Side-chain swaps in a nanobody against a phasin domain-containing protein from Cyanophyceae

Target sequence: MEENSMPHEVAKERTQLAMEHARLAERHGMQLVERGKTLQQSASSQAAGQFIERQGELVQQHAKNAFELAKTAFESSGEAANQAYEASVEEHSKATEEYTKAIREFAELAQDHIEQSQARIKEVK

Starting nanobody, numbered sequentially rather than by an antibody scheme: EVQLVESGGGLVQAGGSLRLSCVASGIIVEDATMAWYRQPPGNERDWVATIGTSYTLYADSVKGRFTVSRDNAKNTLYLQMNSLEPEDTATYYCWDESNKIWGQGTLVTVSS

Computed backbone of the complex, before any changes:
Amino acid sequence: MEENSMPHEVAKERTQLAMEHARLAERHGMQLVERGKTLQQSASSQAAGQFIERQGELVQQHAKNAFELAKTAFESSGEAANQAYEASVEEHSKATEEYTKAIREFAELAQDHIEQSQARIKEVK
Amino acid sequence: EVQLVESGGGLVQAGGSLRLSCVASGIIVEDATMAWYRQPPGNERDWVATIGTSYTLYADSVKGRFTVSRDNAKNTLYLQMNSLEPEDTATYYCWDESNKIWGQGTLVTVSS
Repeated sequence: MEENSMPHEVAKERTQLAMEHARLAERHGMQLVERGKTLQQSASSQAAGQFIERQGELVQQHAKNAFELAKTAFESSGEAANQAYEASVEEHSKATEEYTKAIREFAELAQDHIEQSQARIKEVK
Repeated sequence: EVQLVESGGGLVQAGGSLRLSCVASGIIVEDATMAWYRQPPGNERDWVATIGTSYTLYADSVKGRFTVSRDNAKNTLYLQMNSLEPEDTATYYCWDESNKIWGQGTLVTVSS
């Protein structure tokens, strides 16, 4: 009876998944940083690029925090594991929030370029 | 080799405060995930607090009363215990999560 898997042992599968998801989020943050730097090479997108780069850095920080907490949860048991896991989920949620802000900015920049192109076509009529 | 030596335990009145120390050797406390556990008389060892590189976590039973911290220059982990209750009576252990090493413990007795 006491030798059977405990609830915190079942949580190990969840903590492993959380570690994997945190690694992916960190990679997405790195990609945002790179895209932000590329956008800064053009005057028309320099401000958006700076914003996107900053958001990518925030995604990376929250993702790294989420990973460390998920790892602590995996290596712990009982209340220690539960508290670390919940903190990991919260940090991951923060990473997602910052990622969403960056994607919205990128989408707005793309839309502005489309609208400017269409306005020029109409102007040339 | 890793060694953890706790100190600072003793007898204290309910409502009082006490500061525990854990001096580490063989690891660098600044880079480690460390924890405090306690074992009440006749009971299992309970988790108290964890300190990582960028976070701290506390058991619900001690939140707001206990604070874990470290002094990297002294390679020492601390547990500041305030508003102590008789239920806090236990042997307190320092734990190195990475190496799975316990200290020898320090006894805290809280009298009513």

All structures and binding effects described here came from computational prediction, and none was measured in a laboratory.

Mutant 1. After Val29Ile and Glu97Gln, predicted affinity for the target improved. Glu97, in the binder's CDR3, had rested against the target's Glu75, pairing two negative charges. Neutral Gln97 kept that packing and hydrogen-bonded to the target's Glu75 and Ser76, while the binder's Thr53 gained a hydrogen bond to the target's Glu68. Position 29, in CDR1, made no lasting contact before or after. Relief of charge repulsion was the likelier explanation, although the swaps were not separated. Both were carried forward in what became the current lead.

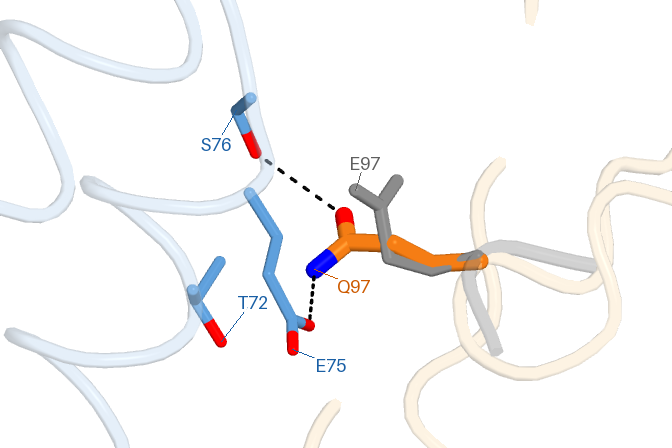
Glu97Gln beside Thr72, Glu75 and Ser76, with the old side chain in gray, the new one in orange and the target's residues in blue. In every panel, a dashed line is a polar contact in that particular model; only those that persist from model to model count as bonds in the text.

Mutant 2. The Leu57Phe variant's affinity was estimated to be far lower than that of the current lead. Leu57, in CDR2, had packed against the target's Leu69, Gln83 and Ala84. Phenylalanine kept these contacts and reached the target's Ala87, but the binder's framework residues Asp60 and Lys63 lost their hydrogen bonds to Gln83. The larger, rigid ring may have shifted the binder on this surface. Leu57 stayed.

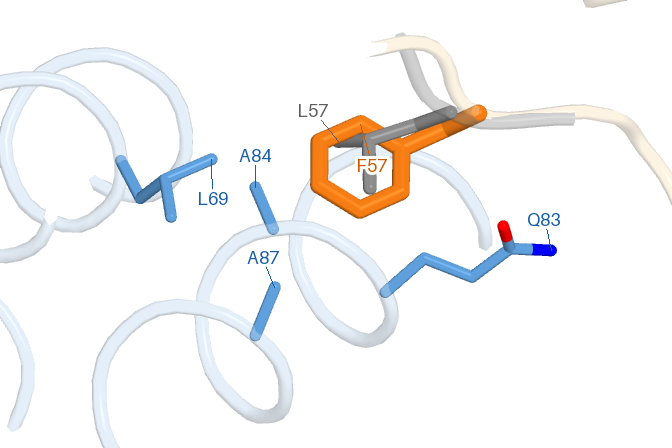
Leu57Phe with the target's Leu69, Gln83, Ala84 and Ala87.

Mutant 3. Carrying Tyr55Phe, the binder was predicted to attach more firmly. Tyr55, in CDR2, had lain against the target's Glu68 and Leu69 and hydrogen-bonded to its Thr72. Without the hydroxyl, the ring packed against all three, and the binder's Ser54 gained a backbone hydrogen bond to Glu68. This suggested that close aromatic packing mattered more here than the bond to Thr72. The mutant became the current lead.

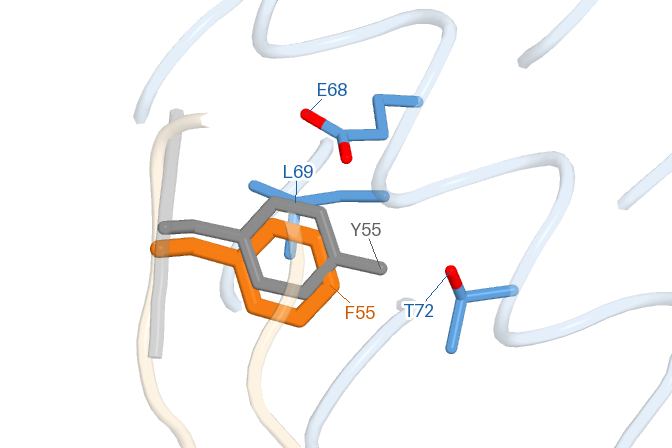
Tyr55Phe with the target's Glu68, Leu69 and Thr72.

Mutant 4. Introducing Ser54Ala left the binder's computed affinity about the same. Ser54, in CDR2, had hydrogen-bonded to the target's Asn65 and Glu68, whereas alanine only grazed Asn65. Those bonds apparently added little, perhaps because water could satisfy the same polar groups. The current lead kept its serine.

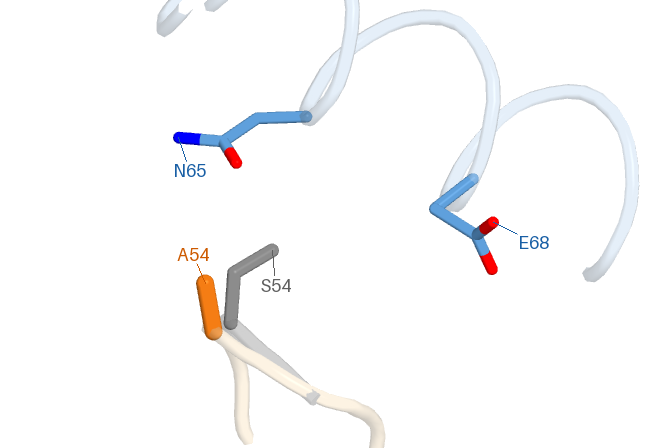
Ser54Ala with the target's Asn65 and Glu68.

Mutant 5. With Ser54Leu and Gln97Glu, modelled affinity was reduced. Leucine replaced the serine's hydrogen bonds with packing on the target's Asn65, and Glu97 put a negative charge back beside the target's Glu75. Since alanine had shown those bonds to be dispensable, renewed repulsion was a plausible cause, though leucine's bulk could also have contributed. Neither swap was kept.

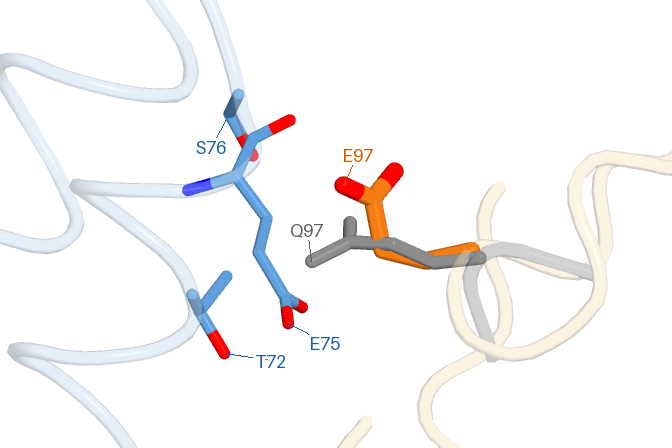
Gln97Glu with the target's Thr72, Glu75 and Ser76.

Mutant 6. The variant with Ser54Val and Leu57Ile had a lower estimated affinity than the current lead. Val54 packed on the target's Asn65 and Glu68 in place of hydrogen bonding, and Ile57 held the target's Gln83 and Ala84 but lost Leu69. The binder's Thr53 also lost both its bonds to Glu68, and its Tyr58 lost a backbone bond to Gln83. Both new side chains branch close to the backbone, and either might have disturbed the fit of CDR2. The pair was dropped.

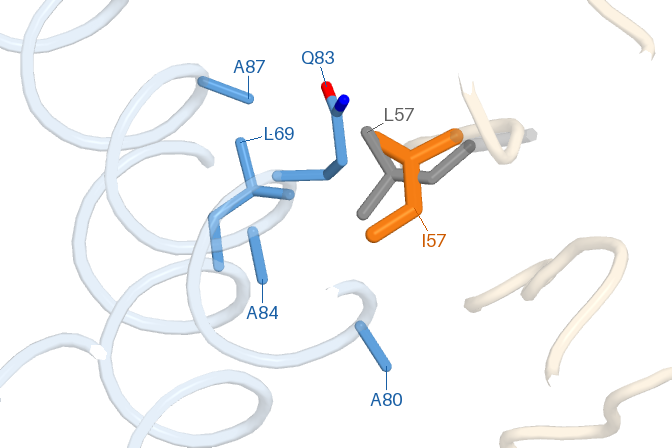
Leu57Ile with the target's Leu69, Ala80, Gln83, Ala84 and Ala87.

Mutant 7. Bearing Thr33His and Ala59Leu, the binder was expected to attach much less firmly. In CDR1, Thr33 had only brushed the target's Glu68 and Thr72, and histidine formed a hydrogen bond to Thr72. In CDR2, Leu59 kept alanine's faint contact with the target's Glu79 but not with Gln83. The binder's Gln97 gained a bond to the backbone of the target's Glu75, but its Thr53 and Ser54 lost bonds to Glu68. Added bulk at either site may have displaced CDR2, and both swaps were discarded.

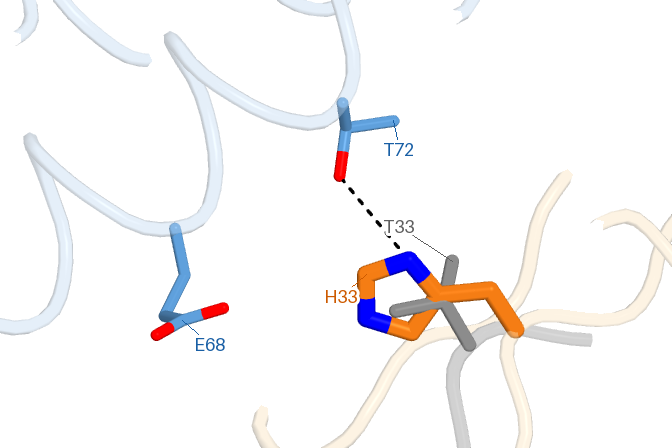
Thr33His with the target's Glu68 and Thr72.

Mutant 8. Introducing Gly52Arg and Lys100Arg sharply lowered predicted affinity. Gly52, in CDR2, had scarcely reached the target's Glu68, while arginine packed against it and formed a salt bridge. However, the binder's Thr53 lost both bonds to Glu68, and its Ser54 lost the bond to the target's Asn65. Position 100, in CDR3, touched the target's Glu75 only lightly with either residue. The loop may have needed glycine's small size or flexibility more than a salt bridge. The current lead was unchanged.

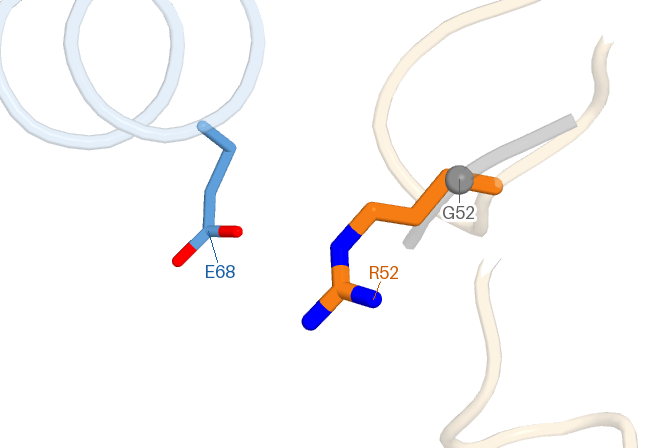
Gly52Arg with the target's Glu68.

Mutant 9. After Thr53Arg and Ser54Gly, computed affinity fell. Both CDR2 residues had hydrogen-bonded to the target's Glu68, and neither replacement held any lasting contact, despite arginine's complementary charge. The binder's Gln97 gained packing on the target's Thr72. Losing Thr53's bonds probably mattered, though glycine might also have loosened the loop. Neither swap was retained.

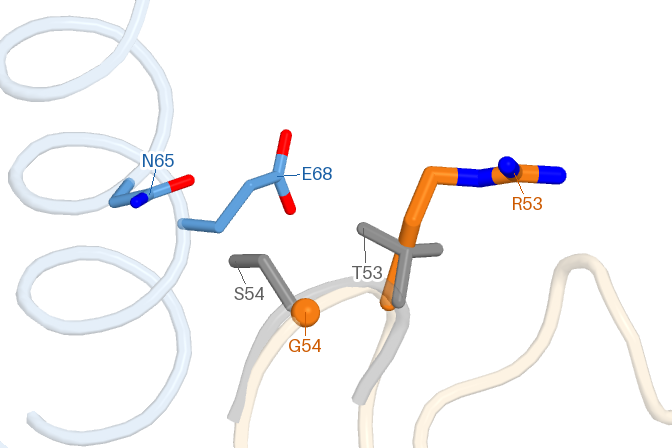
Thr53Arg and Ser54Gly with the target's Asn65 and Glu68.

Mutant 10. The Gly52Ala and Leu57Phe variant's affinity was estimated to be far below that of the current lead. Ala52 skimmed the target's Glu68 and Thr72, and Phe57 contacted the same residues as leucine had. The binder's Phe55 traded the target's Thr72 for Asn65, its Thr53 and Ser54 each lost a hydrogen bond, and its Gln97 gained one. Leu57Phe alone had already caused a large predicted loss, so alanine's share could not be judged. Both were set aside.

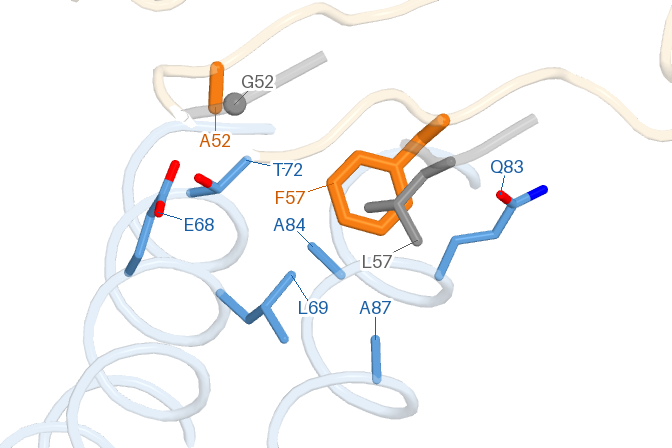
Gly52Ala and Leu57Phe with the target's Glu68, Leu69, Thr72, Gln83, Ala84 and Ala87.

Mutant 11. Carrying Gly52Asp and Tyr58Phe, the binder was predicted to attach far less firmly. No reliable bound arrangement emerged, so contacts could not explain the result. Aspartate would have brought a negative charge near the target's Glu68. Tyr58, in CDR2, had bonded to the target's Gln83 through the backbone, which phenylalanine could in principle still do. Asp52 was therefore the stronger suspect, but neither swap went forward.

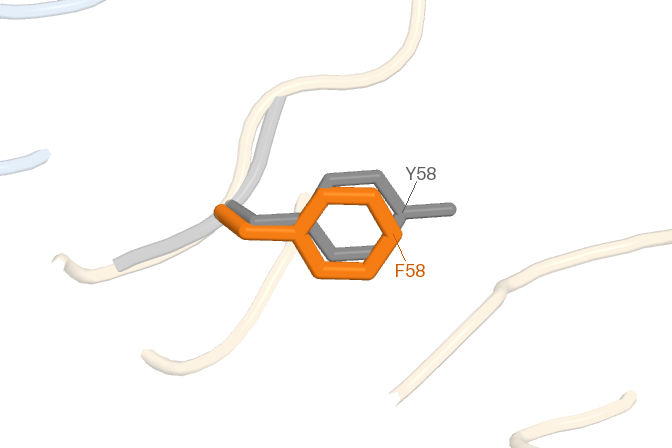
Tyr58Phe laid onto the earlier design's pose, with no target residue close enough to be drawn.

Mutant 12. Introducing Thr53Tyr and Leu57Trp greatly lowered modelled affinity. The binder again could not be placed with confidence, leaving no new contacts to examine. Large rings had replaced a threonine bonded to the target's Glu68 and a leucine seated against its Leu69, Gln83 and Ala84. Crowding at position 57 would have been consistent with Leu57Phe, but this remained an inference. The current lead stood.

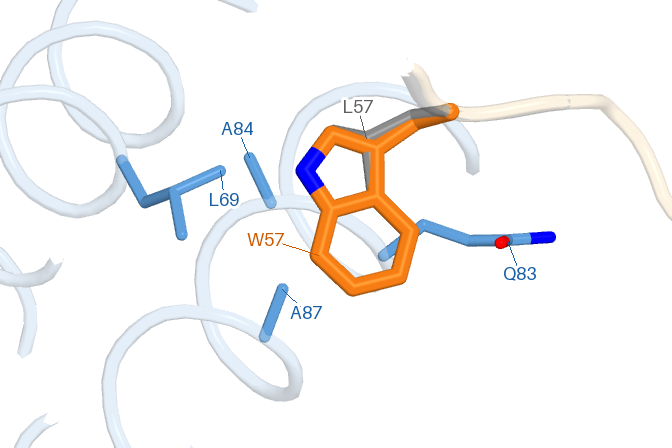
Leu57Trp laid onto the earlier design's pose, with the target's Leu69, Gln83, Ala84 and Ala87.

Mutant 13. With Thr50Ser and Phe55Asn, expected affinity declined. Position 50, in CDR2, lost its faint contact with the target's Thr72. Asn55 packed only on the target's Leu69, where phenylalanine had also covered Glu68 and Thr72. The binder's Ser54 lost its bonds to Glu68, although Thr53 gained packing there. Removal of the broad aromatic surface seemed the likelier cause, and both swaps were dropped.

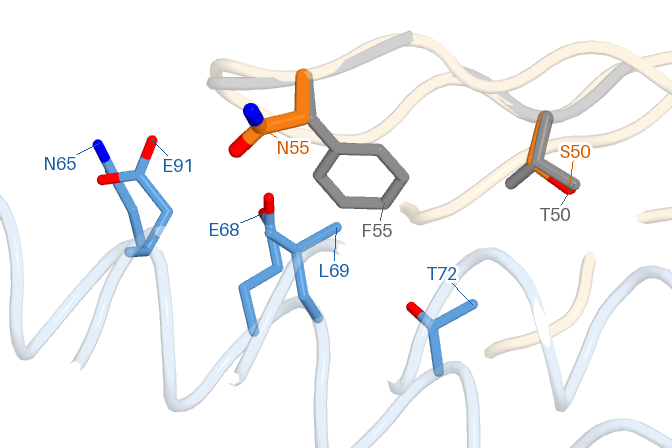
Thr50Ser and Phe55Asn with the target's Asn65, Glu68, Leu69, Thr72 and Glu91.

Mutant 14. The variant with Gly52Asn and Gln97Asn had a much lower estimated affinity than the current lead. Asn52 grazed the target's Thr72 instead of Glu68. Asn97, one carbon shorter than glutamine, exchanged packing on the target's Glu75 for marginal contact with Glu75 and Ser76. The binder's Lys100 gained a bond to the Glu75 backbone and its Ser54 packed on Glu68, but the same Thr53 and Ser54 bonds disappeared as with Arg52. A distorted CDR2, shorter reach in CDR3, or both could have been responsible. Neither swap was kept.

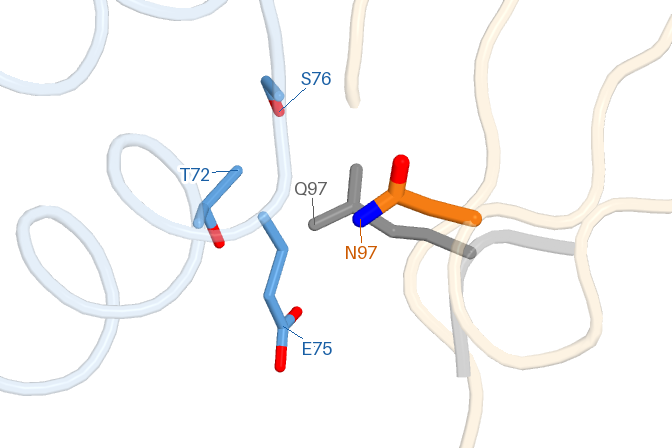
Gln97Asn with the target's Thr72, Glu75 and Ser76.

Mutant 15. Bearing Ser54Ala and Phe55Trp, the binder was predicted to attach more firmly. Ala54 again gave up the serine's hydrogen bonds. Trp55 kept the packing on the target's Glu68, Leu69 and Thr72, extended it to Asn65 and hydrogen-bonded to Glu68. In the binder's CDR3, Gln97 gained packing and a hydrogen bond with Thr72, and Lys100 formed a salt bridge with the target's Glu75. Because Ser54Ala alone had been neutral, the gain probably came from tryptophan, with its wider ring and NH donor. Both swaps entered the current lead.

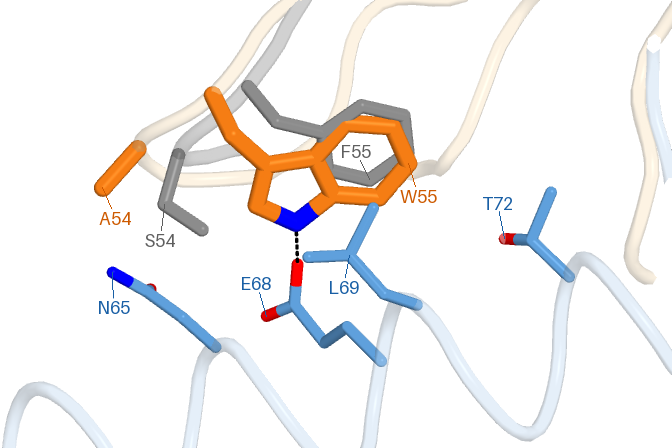
Ser54Ala and Phe55Trp with the target's Asn65, Glu68, Leu69 and Thr72.

Mutant 16. Introducing Thr33Tyr and Gln97Thr lowered computed affinity. Tyr33 packed on the target's Glu68, as did the binder's Thr53, whereas Thr33 had only brushed the target's Thr72. Thr97 lost glutamine's contacts with Thr72 and hardly reached the target's Glu75 and Ser76, and the binder's Lys100 lost its salt bridge. Threonine was probably too short, though the tyrosine's effect was not isolated. The pair was discarded.

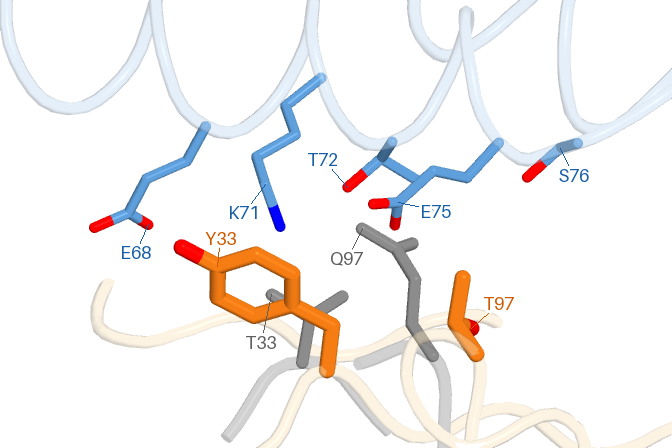
Thr33Tyr and Gln97Thr with the target's Glu68, Lys71, Thr72, Glu75 and Ser76.

Mutant 17. After Thr53Val and Ala59Trp, predicted affinity was reduced. Valine kept the backbone bond to the target's Glu68 and packed against it, but lacked the hydroxyl for threonine's second bond. Trp59 touched the target's Glu79 and Gln83 no more than alanine had, while the binder's neighbouring Asp60 lost its hydrogen bonds to both. Either loss could have explained the decline, and neither swap was kept.

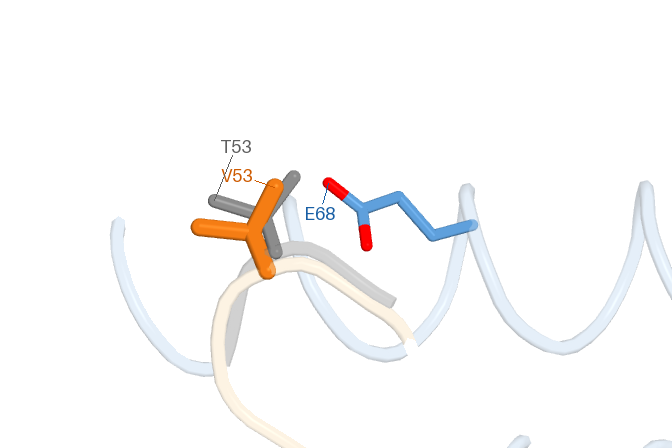
Thr53Val with the target's Glu68.

The best design was mutant 15, which differed from the start by Val29Ile, Ser54Ala, Tyr55Trp and Glu97Gln. Its interface was modelled with confidence, and it was predicted to bind far better than the starting nanobody.

Final sequence: EVQLVESGGGLVQAGGSLRLSCVASGIIIEDATMAWYRQPPGNERDWVATIGTAWTLYADSVKGRFTVSRDNAKNTLYLQMNSLEPEDTATYYCWDQSNKIWGQGTLVTVSS

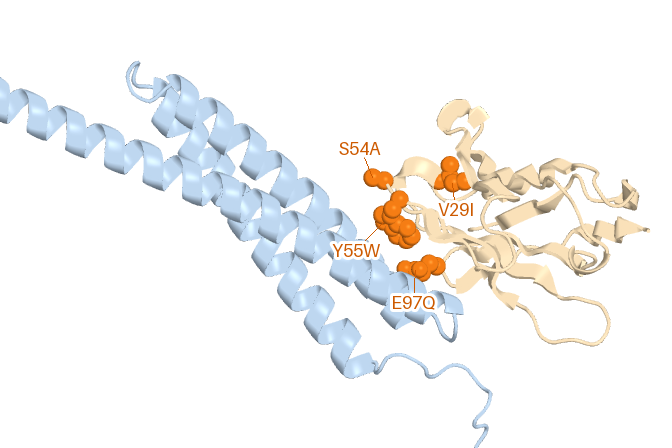
The final complex, with the target in pale blue, the binder in pale orange and the side chains that differ from the start as orange spheres.

Against this largely helical site, the predictions favored a large aromatic residue at binder position 55, with tryptophan best, covering the target's Asn65, Glu68, Leu69 and Thr72. They favored leucine at binder position 57, against the target's Leu69 and Ala84, and a small hydroxyl-bearing residue at 53 to bond with Glu68, while alanine sufficed at 54. Near the target's Glu75, they favored long, neutral glutamine at binder position 97 and positive lysine at 100. The binder's Trp47, Tyr58 backbone and Asp60 held the patch formed by the target's Glu79, Ala80 and Gln83, although Trp47 and Asp60 were never varied.

The clearest thing to avoid was an aromatic ring at binder position 57. On evidence from paired swaps only, the predictions also disfavored replacing the binder's Gly52 or Thr53, enlarging its Thr33 or Ala59, and putting a small polar residue at 55 or an acidic or shorter one at 97. A new contact was not enough on its own, since several mutants gained one while losing established hydrogen bonds and were predicted to bind more weakly.